Biochemist: The target is a CheW-like domain-containing protein from Massilia, possibly just one domain of it: MRSFDNADPNLTYSAMFAPMRFLRVQALGAELAFDAASLCDLLDLADTHAPVRFGRGLVMFYESRIIPLVDYRSPPSRGTALTGAQLVIAQVQRRRFALVVDCIKEQVSVDYAEICVPERALADWCPAYLVGCIWREGSEVYLIDLERLLGPAIRTYLNPSK

The starting binder is a nanobody: EVQLLESGGGEVQPGGSLRLSCAASGFTFSEVVLSWYRQAPGKQREWVSTILQNGVAYYAESVKGRFTISRDNAKNTLYLQMSSLRAEDTAVYYCAANYTVDPPEDELDYWGQGTLVTVKP

This is the structural model for those sequences.
């Protein structure tokens, strides 16, 4: 139950420097870390209702709601099939999204002091959702702002002037 | 003018059946997600069922296997077939429509006025 809890809310000065909690995943062709504060659940798609088409995208049923499903797996190294897919459920702007990833790893604590500028940006660009990196096990892990990553999905599903 | 108009409510014995209808006008019916909600006296409104534009349907666990949602896009009408009714199904039933997926309840685009279903104790 404590996976997404802060360390100590009573340390006012230390709260400015308290470790941030992230979930490591493989997605978008890289090792990423998602801010745990925005995460609601981790699932295997095999344990949920099958996704269905909704406009140009996919949706799925999750906890009495129909939520968008966004696929961040790395084609072409993966097929387009969703069988056996791993899902991260995130909540941004009062809406939930199912993020399909290649692999869910462990949750980590990140100190501000270990955050660095990425040396190898994703796919030769530095997208707005990339906010830093850390090093783990000899490789870069890219820190991701989920609200920025999900910006296109938010505009697609929530903008009435489509 | 947008309208969602529920009908088919009434009194029924336990174990009985009712069919609710929701007639829609003033918008493109085939483009919306349609839902039923209900509110019992003194309780919060609760989700009952949702049907997507393509006919795929979902149900609250409390009604699964007893209620069937359907839509007739040619008649601009949403239905809820209720069977094996129980006292706890007593509520005002509302239809709702929205264009987006997973809106907070206060952001649903259109609501009906409700129809009362009473299951006698």
């Amino acid at each position: 139950m404590r996976s997404f809890d802060n360390a100590d809310p009573n340390l006012t000065y230390s709260a400015m420097f308290a470790p941030m909690r992230f979930l490591r995943v493989q997605a978008l062709g890289a090792e990423l870390a998602f801010d745990a504060a925005s995460l609601c659940d981790l699932l295997d798609l095999a344990d949920t209702h099958a996704p269905v088409r909704f406009g140009r995208g996919l949706v799925m049923f999750y906890e009495s709601r129909i939520i968008p499903l966004v696929d961040y797996r790395s084609p072409p190294s993966r097929g387009t099939a969703l069988t056996g897919a791993q899902l991260v459920i995130a909540q941004v702007q009062r809406r939930r999204f199912a993020l399909v990833v290649d692999c869910i790893k462990e949750q980590v604590s990140v100190d501000y002091a270990e955050i660095c500028v990425p040396e190898r940006a994703l796919a030769d660009w530095c997208p707005a959702y990339l906010v830093g990196c850390i090093w783990r096990e000899g490789s870069e892990v890219y820190l991701i702002d989920l609200e920025r990553l999900l910006g296109p999905a938010i505009r697609t599903y929530l903008n009435p002037s489509k | 003018e947008v309208q969602l108009l529920e009908s088919g409510g009434g009194e029924v014995q336990p174990g009985g059946s009712l069919r609710l209808s929701c007639a829609a006008s003033g918008f493109t019916f085939s483009e919306v997600v349609l839902s039923w909600y209900r509110q019992a006296p003194g309780k919060q409104r609760e989700w009952v069922s949702t049907i997507l534009q393509n006919g795929v349907a979902y149900y609250a666990e409390s009604v699964k296997g007893r209620f069937t949602i359907s839509r007739d896009n040619a008649k601009n009408t949403l239905y809820l077939q209720m069977s094996s009714l129980r006292a706890e199904d007593t509520a005002v039933y509302y239809c709702a429509a929205n264009y987006t997926v997973d809106p907070p309840e206060d952001e649903l685009d259109y609501w009906g006025q409700g129809t009362l279903v009473t299951v006698k104790p």

Where do they meet?

Structural biologist: The site includes a hydrophobic strand surface on the target, with V52, F54, V59, F61 and I66, along with helix residues Y157 and L158 and the positively charged R65, R94 and R95. The binder's CDR3 reaches both the hydrophobic and the charged parts, while CDR1, CDR2 and framework residue W47 add packing. Numbering is sequential along each chain and follows no antibody scheme. All structures and binding outcomes here are computed, not measured.

Biochemist: Would Y59F with E105R hurt how this binder sticks to the target?

Structural biologist: Yes, it's predicted to hurt, so the starting sequence remains the working design. Binder Y59 in CDR2 only grazes target F61, as E105 in CDR3 does target R65. The variant has no reliable modelled placement. An added positive charge near target arginines may be unwelcome, but the two changes can't be separated.

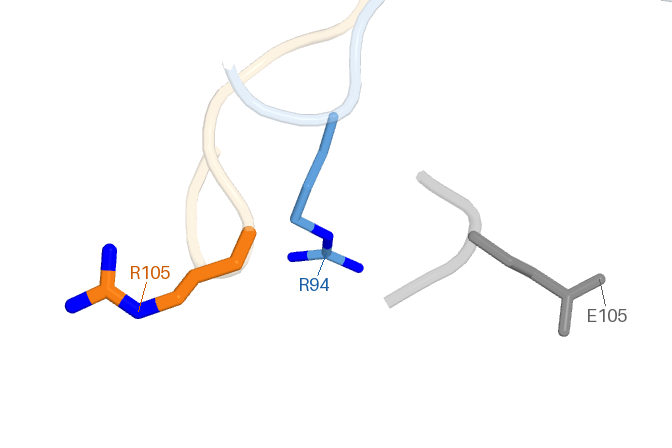
E105R near target R94, with the variant laid onto the earlier design's pose, the old side chain gray, the new one orange and the target blue. The close-ups each come from a single predicted structure, whose polar contacts are dashed; some don't hold up in repeat predictions, and the text doesn't count them.

Biochemist: If you tried L108I, what outcome would you anticipate?

Structural biologist: A predicted improvement, and it joins the working design. Neither side chain at this CDR3 position makes a lasting target contact. Elsewhere, binder T50 replaces L52 against target I66, and the binder's P103 backbone loses a hydrogen bond to target R65. Isoleucine's branching near the backbone might reshape the loop, but the contacts don't explain the gain.

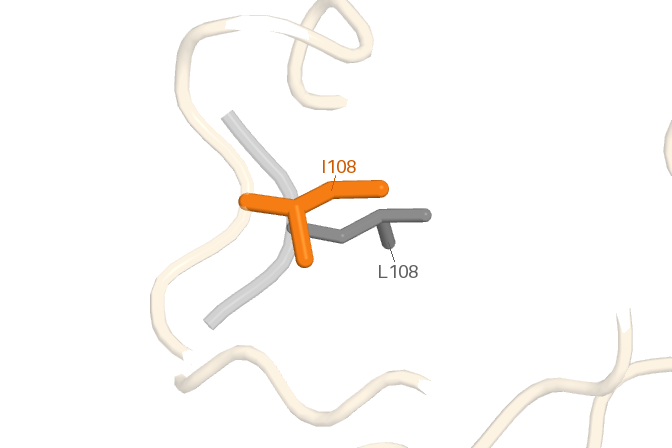
L108I, with no target residue close enough to be drawn.

Biochemist: Is the variant with T100G and V101A a stronger binder?

Structural biologist: Yes, it's modelled as stronger, and both CDR3 changes carry forward. Binder T100 packs against target Y157, L158 and P160 and hydrogen-bonds to the Y157 backbone, whereas glycine only skims that surface. Binder A101 keeps valine's contacts with target F54 and Y157, gives up V59, I66 and P68, and gains a backbone-to-backbone hydrogen bond with Y157. The slimmer loop may settle better against the helix, though this pair alone can't show which change helps.

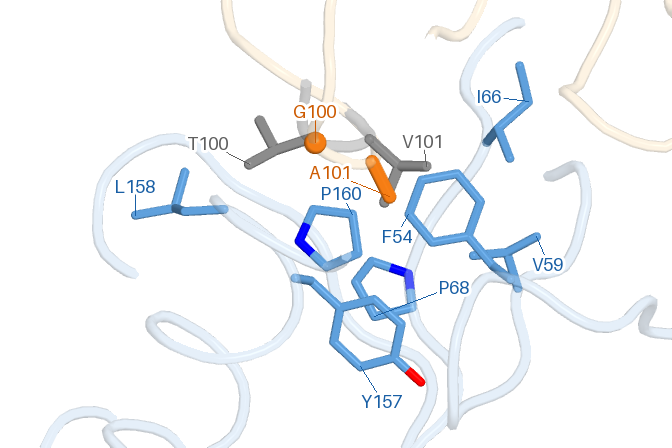
T100G and V101A among target F54, V59, I66, P68, Y157, L158 and P160.

Biochemist: Does a design with E31D and P103V hold on more tightly?

Structural biologist: Seemingly not; its predicted grip stays similar, and neither change is kept. In CDR1, binder D31 rests against target S161, which glutamate only brushes. At binder position 103 in CDR3, valine is as marginal to target R65 as proline. Binder G100 gains a backbone hydrogen bond with target L158 while binder D102 loses one to target R65, so gains and losses may cancel.

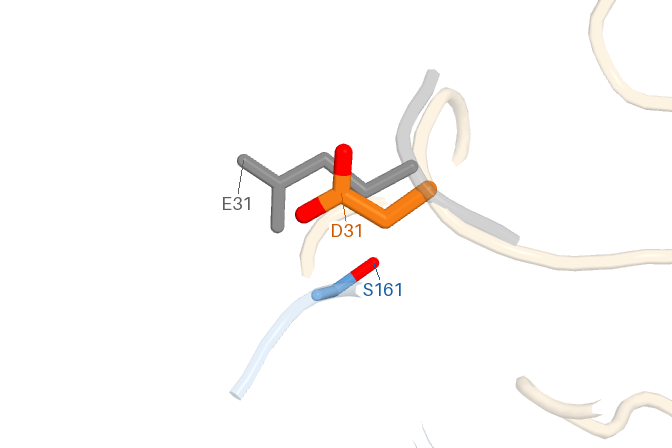
E31D beside target S161.

Biochemist: If G100F went in, would the complex be more or less stable?

Structural biologist: Far less stable, by prediction, so glycine stays. The ring lies against target Y157, L158, N159 and P160, where glycine makes little contact. However, binder A101 and D102 lose their hydrogen bonds to the backbones of target Y157 and R96, respectively. Bulk here probably displaces the loop, costing more than the extra packing returns.

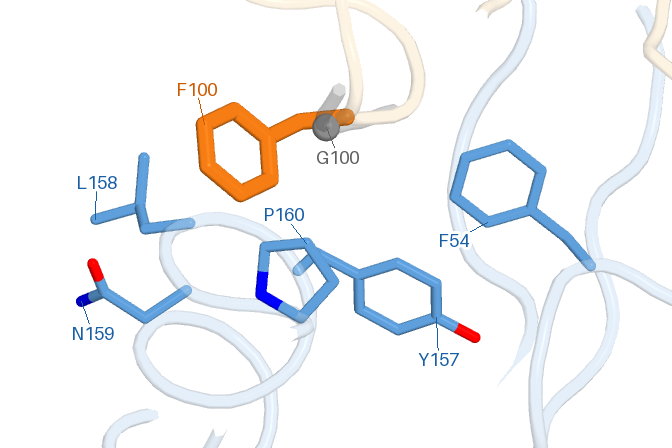
G100F with target F54, Y157, L158, N159 and P160.

Biochemist: Would Y59N with E107V hurt binding?

Structural biologist: Yes, it's predicted to hurt a great deal, and both are dropped. Binder E107 in CDR3 forms a salt bridge with target R95, while uncharged valine hardly reaches R94 or R95. Binder position 59 also loses its faint contact with target F61. The missing charge pair is a plausible cause, although removing the tyrosine could matter too.

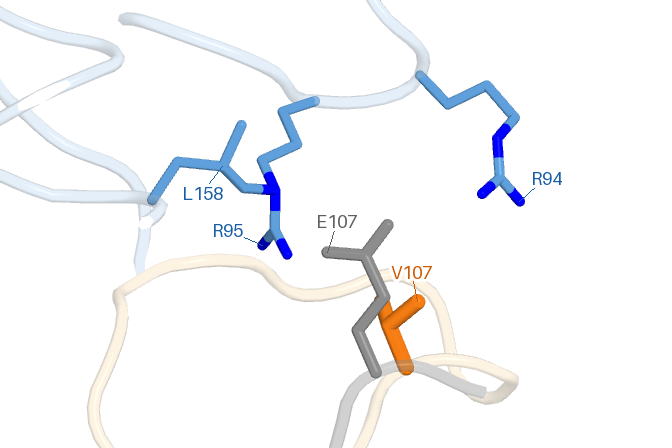
E107V near target R94, R95 and L158.

Biochemist: What would you anticipate from V56L with Y99I?

Structural biologist: A steep decline in predicted binding, leaving the working design unchanged. Binder V56 in CDR2 sits against target V52, and binder Y99 in CDR3 against target P160. The variant can't be placed with confidence, so its contacts offer no explanation. Staying hydrophobic evidently doesn't guarantee a fit.

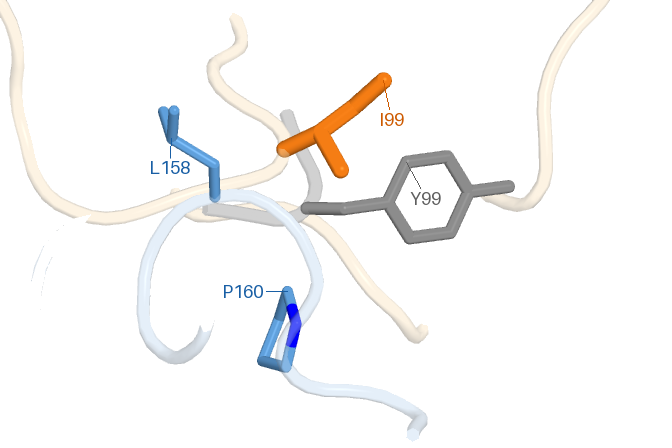
Y99I beside target L158 and P160.

Biochemist: Is the V33I and P103T variant a stronger binder?

Structural biologist: No, it's expected to bind about as well, and it isn't adopted. At binder position 33 in CDR1, isoleucine meets target F54 just as valine does. Binder T103 remains peripheral, brushing target R65 and now R95. Binder D102 gains a salt bridge with target R96, without a clear overall benefit.

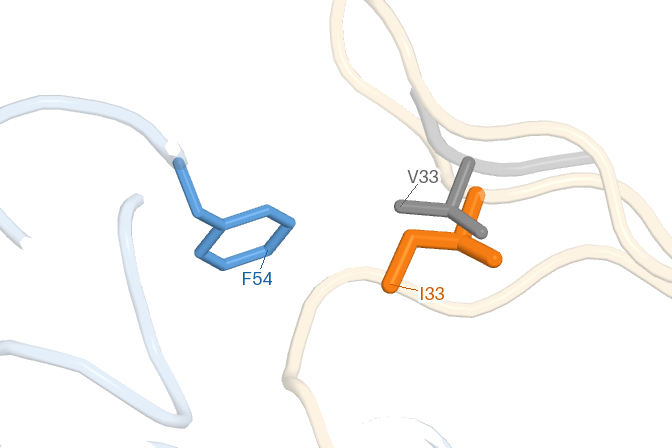
V33I beside target F54.

Biochemist: Does a design with P103D and E107D hold on more tightly?

Structural biologist: Seemingly not; its modelled grip loosens sharply, so it's set aside. In the working design, binder P103 grazes target R65 and binder E107 pairs with target R95. No dependable arrangement emerges for the variant. Aspartate may be too short at 107 or may disturb the loop at 103. Extra negative charge near arginines isn't automatically useful.

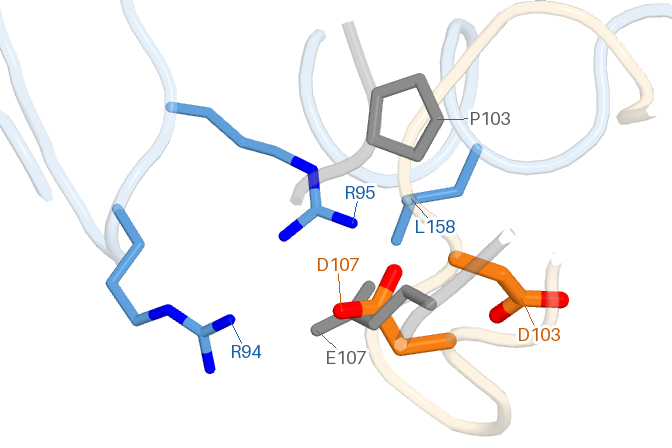
P103D and E107D laid onto the earlier design's pose, with target R94, R95 and L158.

Biochemist: With V56A and P104Q, would the complex be more or less stable?

Structural biologist: Less stable in the prediction, and neither change stays. Binder A56 still meets target V52. In CDR3, binder P104 lies against target R94 and R95, but glutamine contacts R65 instead. Backbone hydrogen bonds disappear between binder A101 and target Y157, and between binder D102 and target R65 and I66. Proline's rigidity may help hold that stretch in register, though its effect isn't isolated.

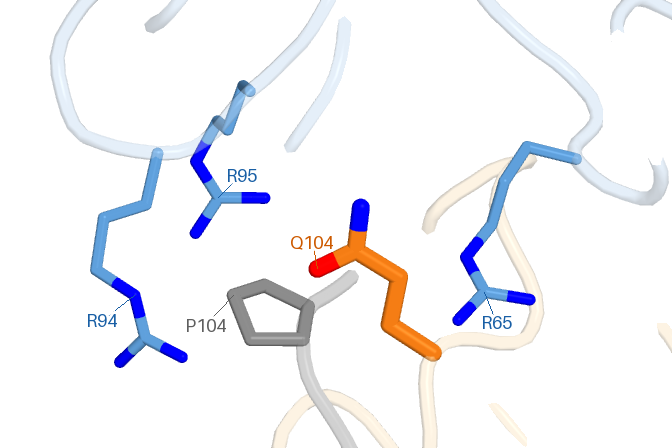
P104Q with target R65, R94 and R95.

Biochemist: Would N54Q with D102Y hurt how the binder sticks?

Structural biologist: Yes, it's predicted to hurt badly, so the working design stands. Binder D102 in CDR3 packs along target R65, I66 and I67, forms a salt bridge with R65, and hydrogen-bonds with R65, I66 and R96. Tyrosine retains only the backbone bond with I66, and binder P104 slips off target R95. In CDR2, binder Q54 turns a glancing contact into a hydrogen bond to the target's R53 backbone. Losing the aspartate's network seems the likelier cause.

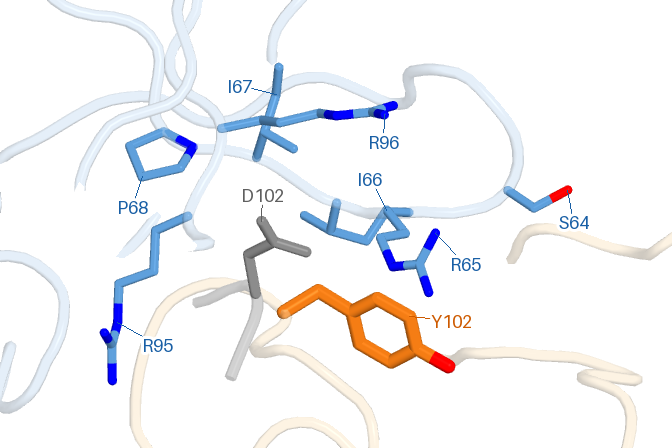
D102Y among target S64, R65, I66, I67, P68, R95 and R96.

Biochemist: What would you anticipate from E31D alone?

Structural biologist: Essentially no change in predicted binding, and it isn't taken up. Binder E31 scarcely reaches target S161, and the shorter aspartate has no consistent partner. This position appears to contribute little.

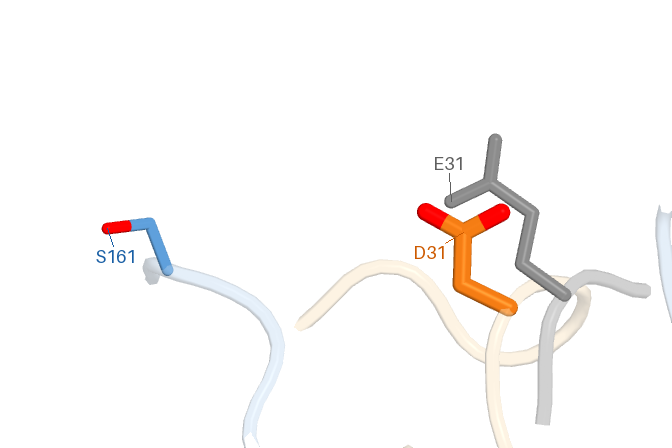
E31D near target S161.

Biochemist: Is the variant with A101M and D106M a stronger binder?

Structural biologist: No, it's computed to be far weaker, and it's discarded. Binder A101 nestles against target F54 and Y157, while binder D106 in CDR3 forms a salt bridge with target R94. The variant's position on the target is uncertain. Methionine can't supply that salt bridge and may be too long at 101, so either change could be responsible.

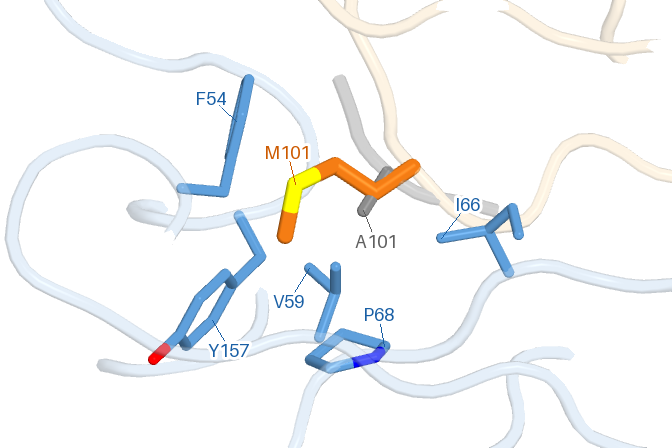
A101M with target F54, V59, I66, P68 and Y157.

Biochemist: Does the N54S variant hold on more tightly?

Structural biologist: Seemingly not; its predicted grip stays similar, so asparagine remains. Binder N54 lightly touches target V52 and R53, and serine makes no persistent contact. Binder V56 also loses its packing against target V52, which suggests that this edge of the interface has some slack.

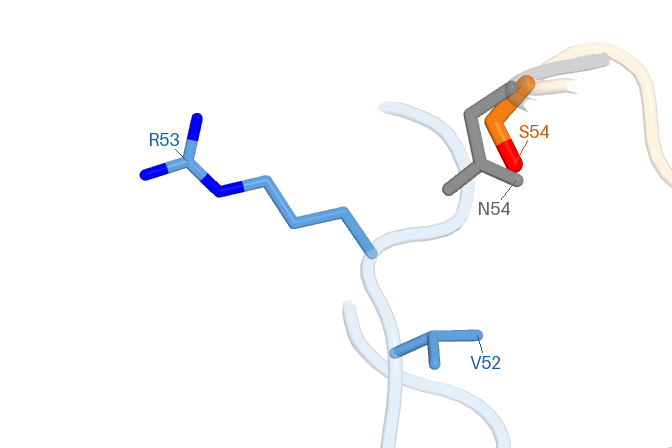
N54S near target V52 and R53.

Biochemist: If E31D and A101V went in together, would the complex be more or less stable?

Structural biologist: More stable, as modelled, and both enter the working design. Binder D31 again loses the slight contact with target S161. Binder V101 regains target V59, I66 and P68 while keeping F54, Y157 and the backbone bond with Y157. Binder L52 now meets target F54, although binder D102 loses its contacts with target I67 and R96.

Since E31D alone changes little, valine probably supplies the gain by filling the hydrophobic patch more fully than alanine. That also points to glycine as the helpful half of the earlier T100G and V101A pair.

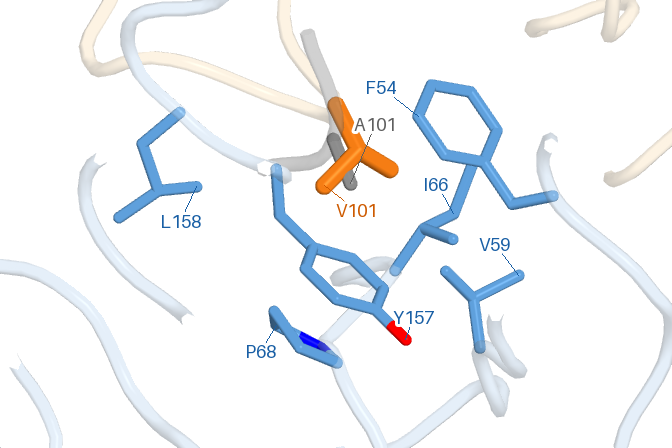
A101V among target F54, V59, I66, P68, Y157 and L158.

Biochemist: Would L52V with D106N hurt binding?

Structural biologist: Yes, a large loss is predicted, and neither is kept. Binder L52 in CDR2 leans on target F54, and binder D106 pairs with target R94. The variant has no trustworthy pose to inspect. Valine shortens the hydrophobic reach and asparagine removes the charge, and either could account for the loss.

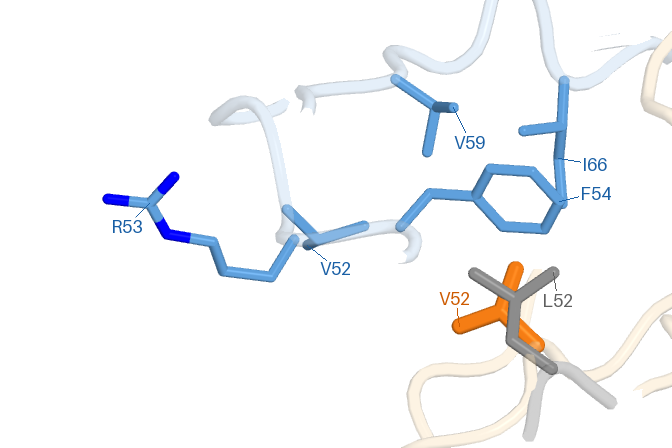
L52V with target V52, R53, F54, V59 and I66.

Biochemist: Which design comes out best overall?

Structural biologist: The one carrying E31D, T100G and L108I, with position 101 back at valine. It has a confidently modelled interface and is predicted to bind far better than the start: EVQLLESGGGEVQPGGSLRLSCAASGFTFSDVVLSWYRQAPGKQREWVSTILQNGVAYYAESVKGRFTISRDNAKNTLYLQMSSLRAEDTAVYYCAANYGVDPPEDEIDYWGQGTLVTVKP

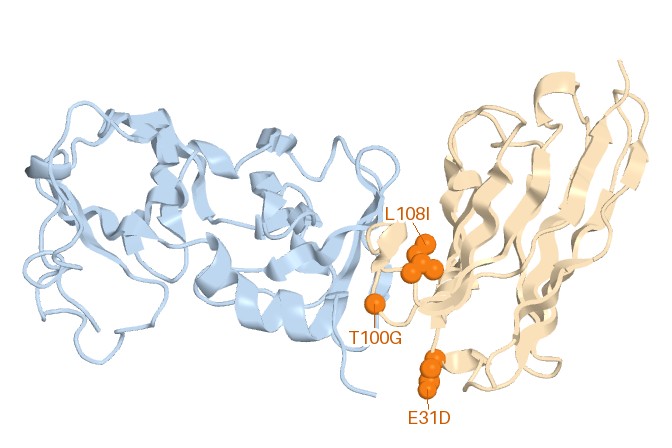
The whole final complex, with the target pale blue, the binder pale orange and the side chains that differ from the start as orange spheres.

Biochemist: So what does this target want from a binder?

Structural biologist: The predictions favor a CDR3 that combines compact packing with well-placed negative charge. In the binder, that means glycine at 100 and valine at 101, fitting against target F54, V59, I66, P68 and Y157. Binder D102 pairs with target R65, while binder P104, D106 and E107 engage target R94 and R95. Isoleucine is preferred to leucine at binder position 108, for unclear reasons.

Around that loop, binder V33, W47, T50, L52, V56 and Y58 cover the target's hydrophobic strands, and binder positions 31, 33, 54 and 103 tolerate some modest substitutions. The predictions argue against bulk at binder position 100. They also disfavor designs that replace P104, strip the charge from 102, 106 or 107, or shorten E107, though each of those lessons rests on paired changes.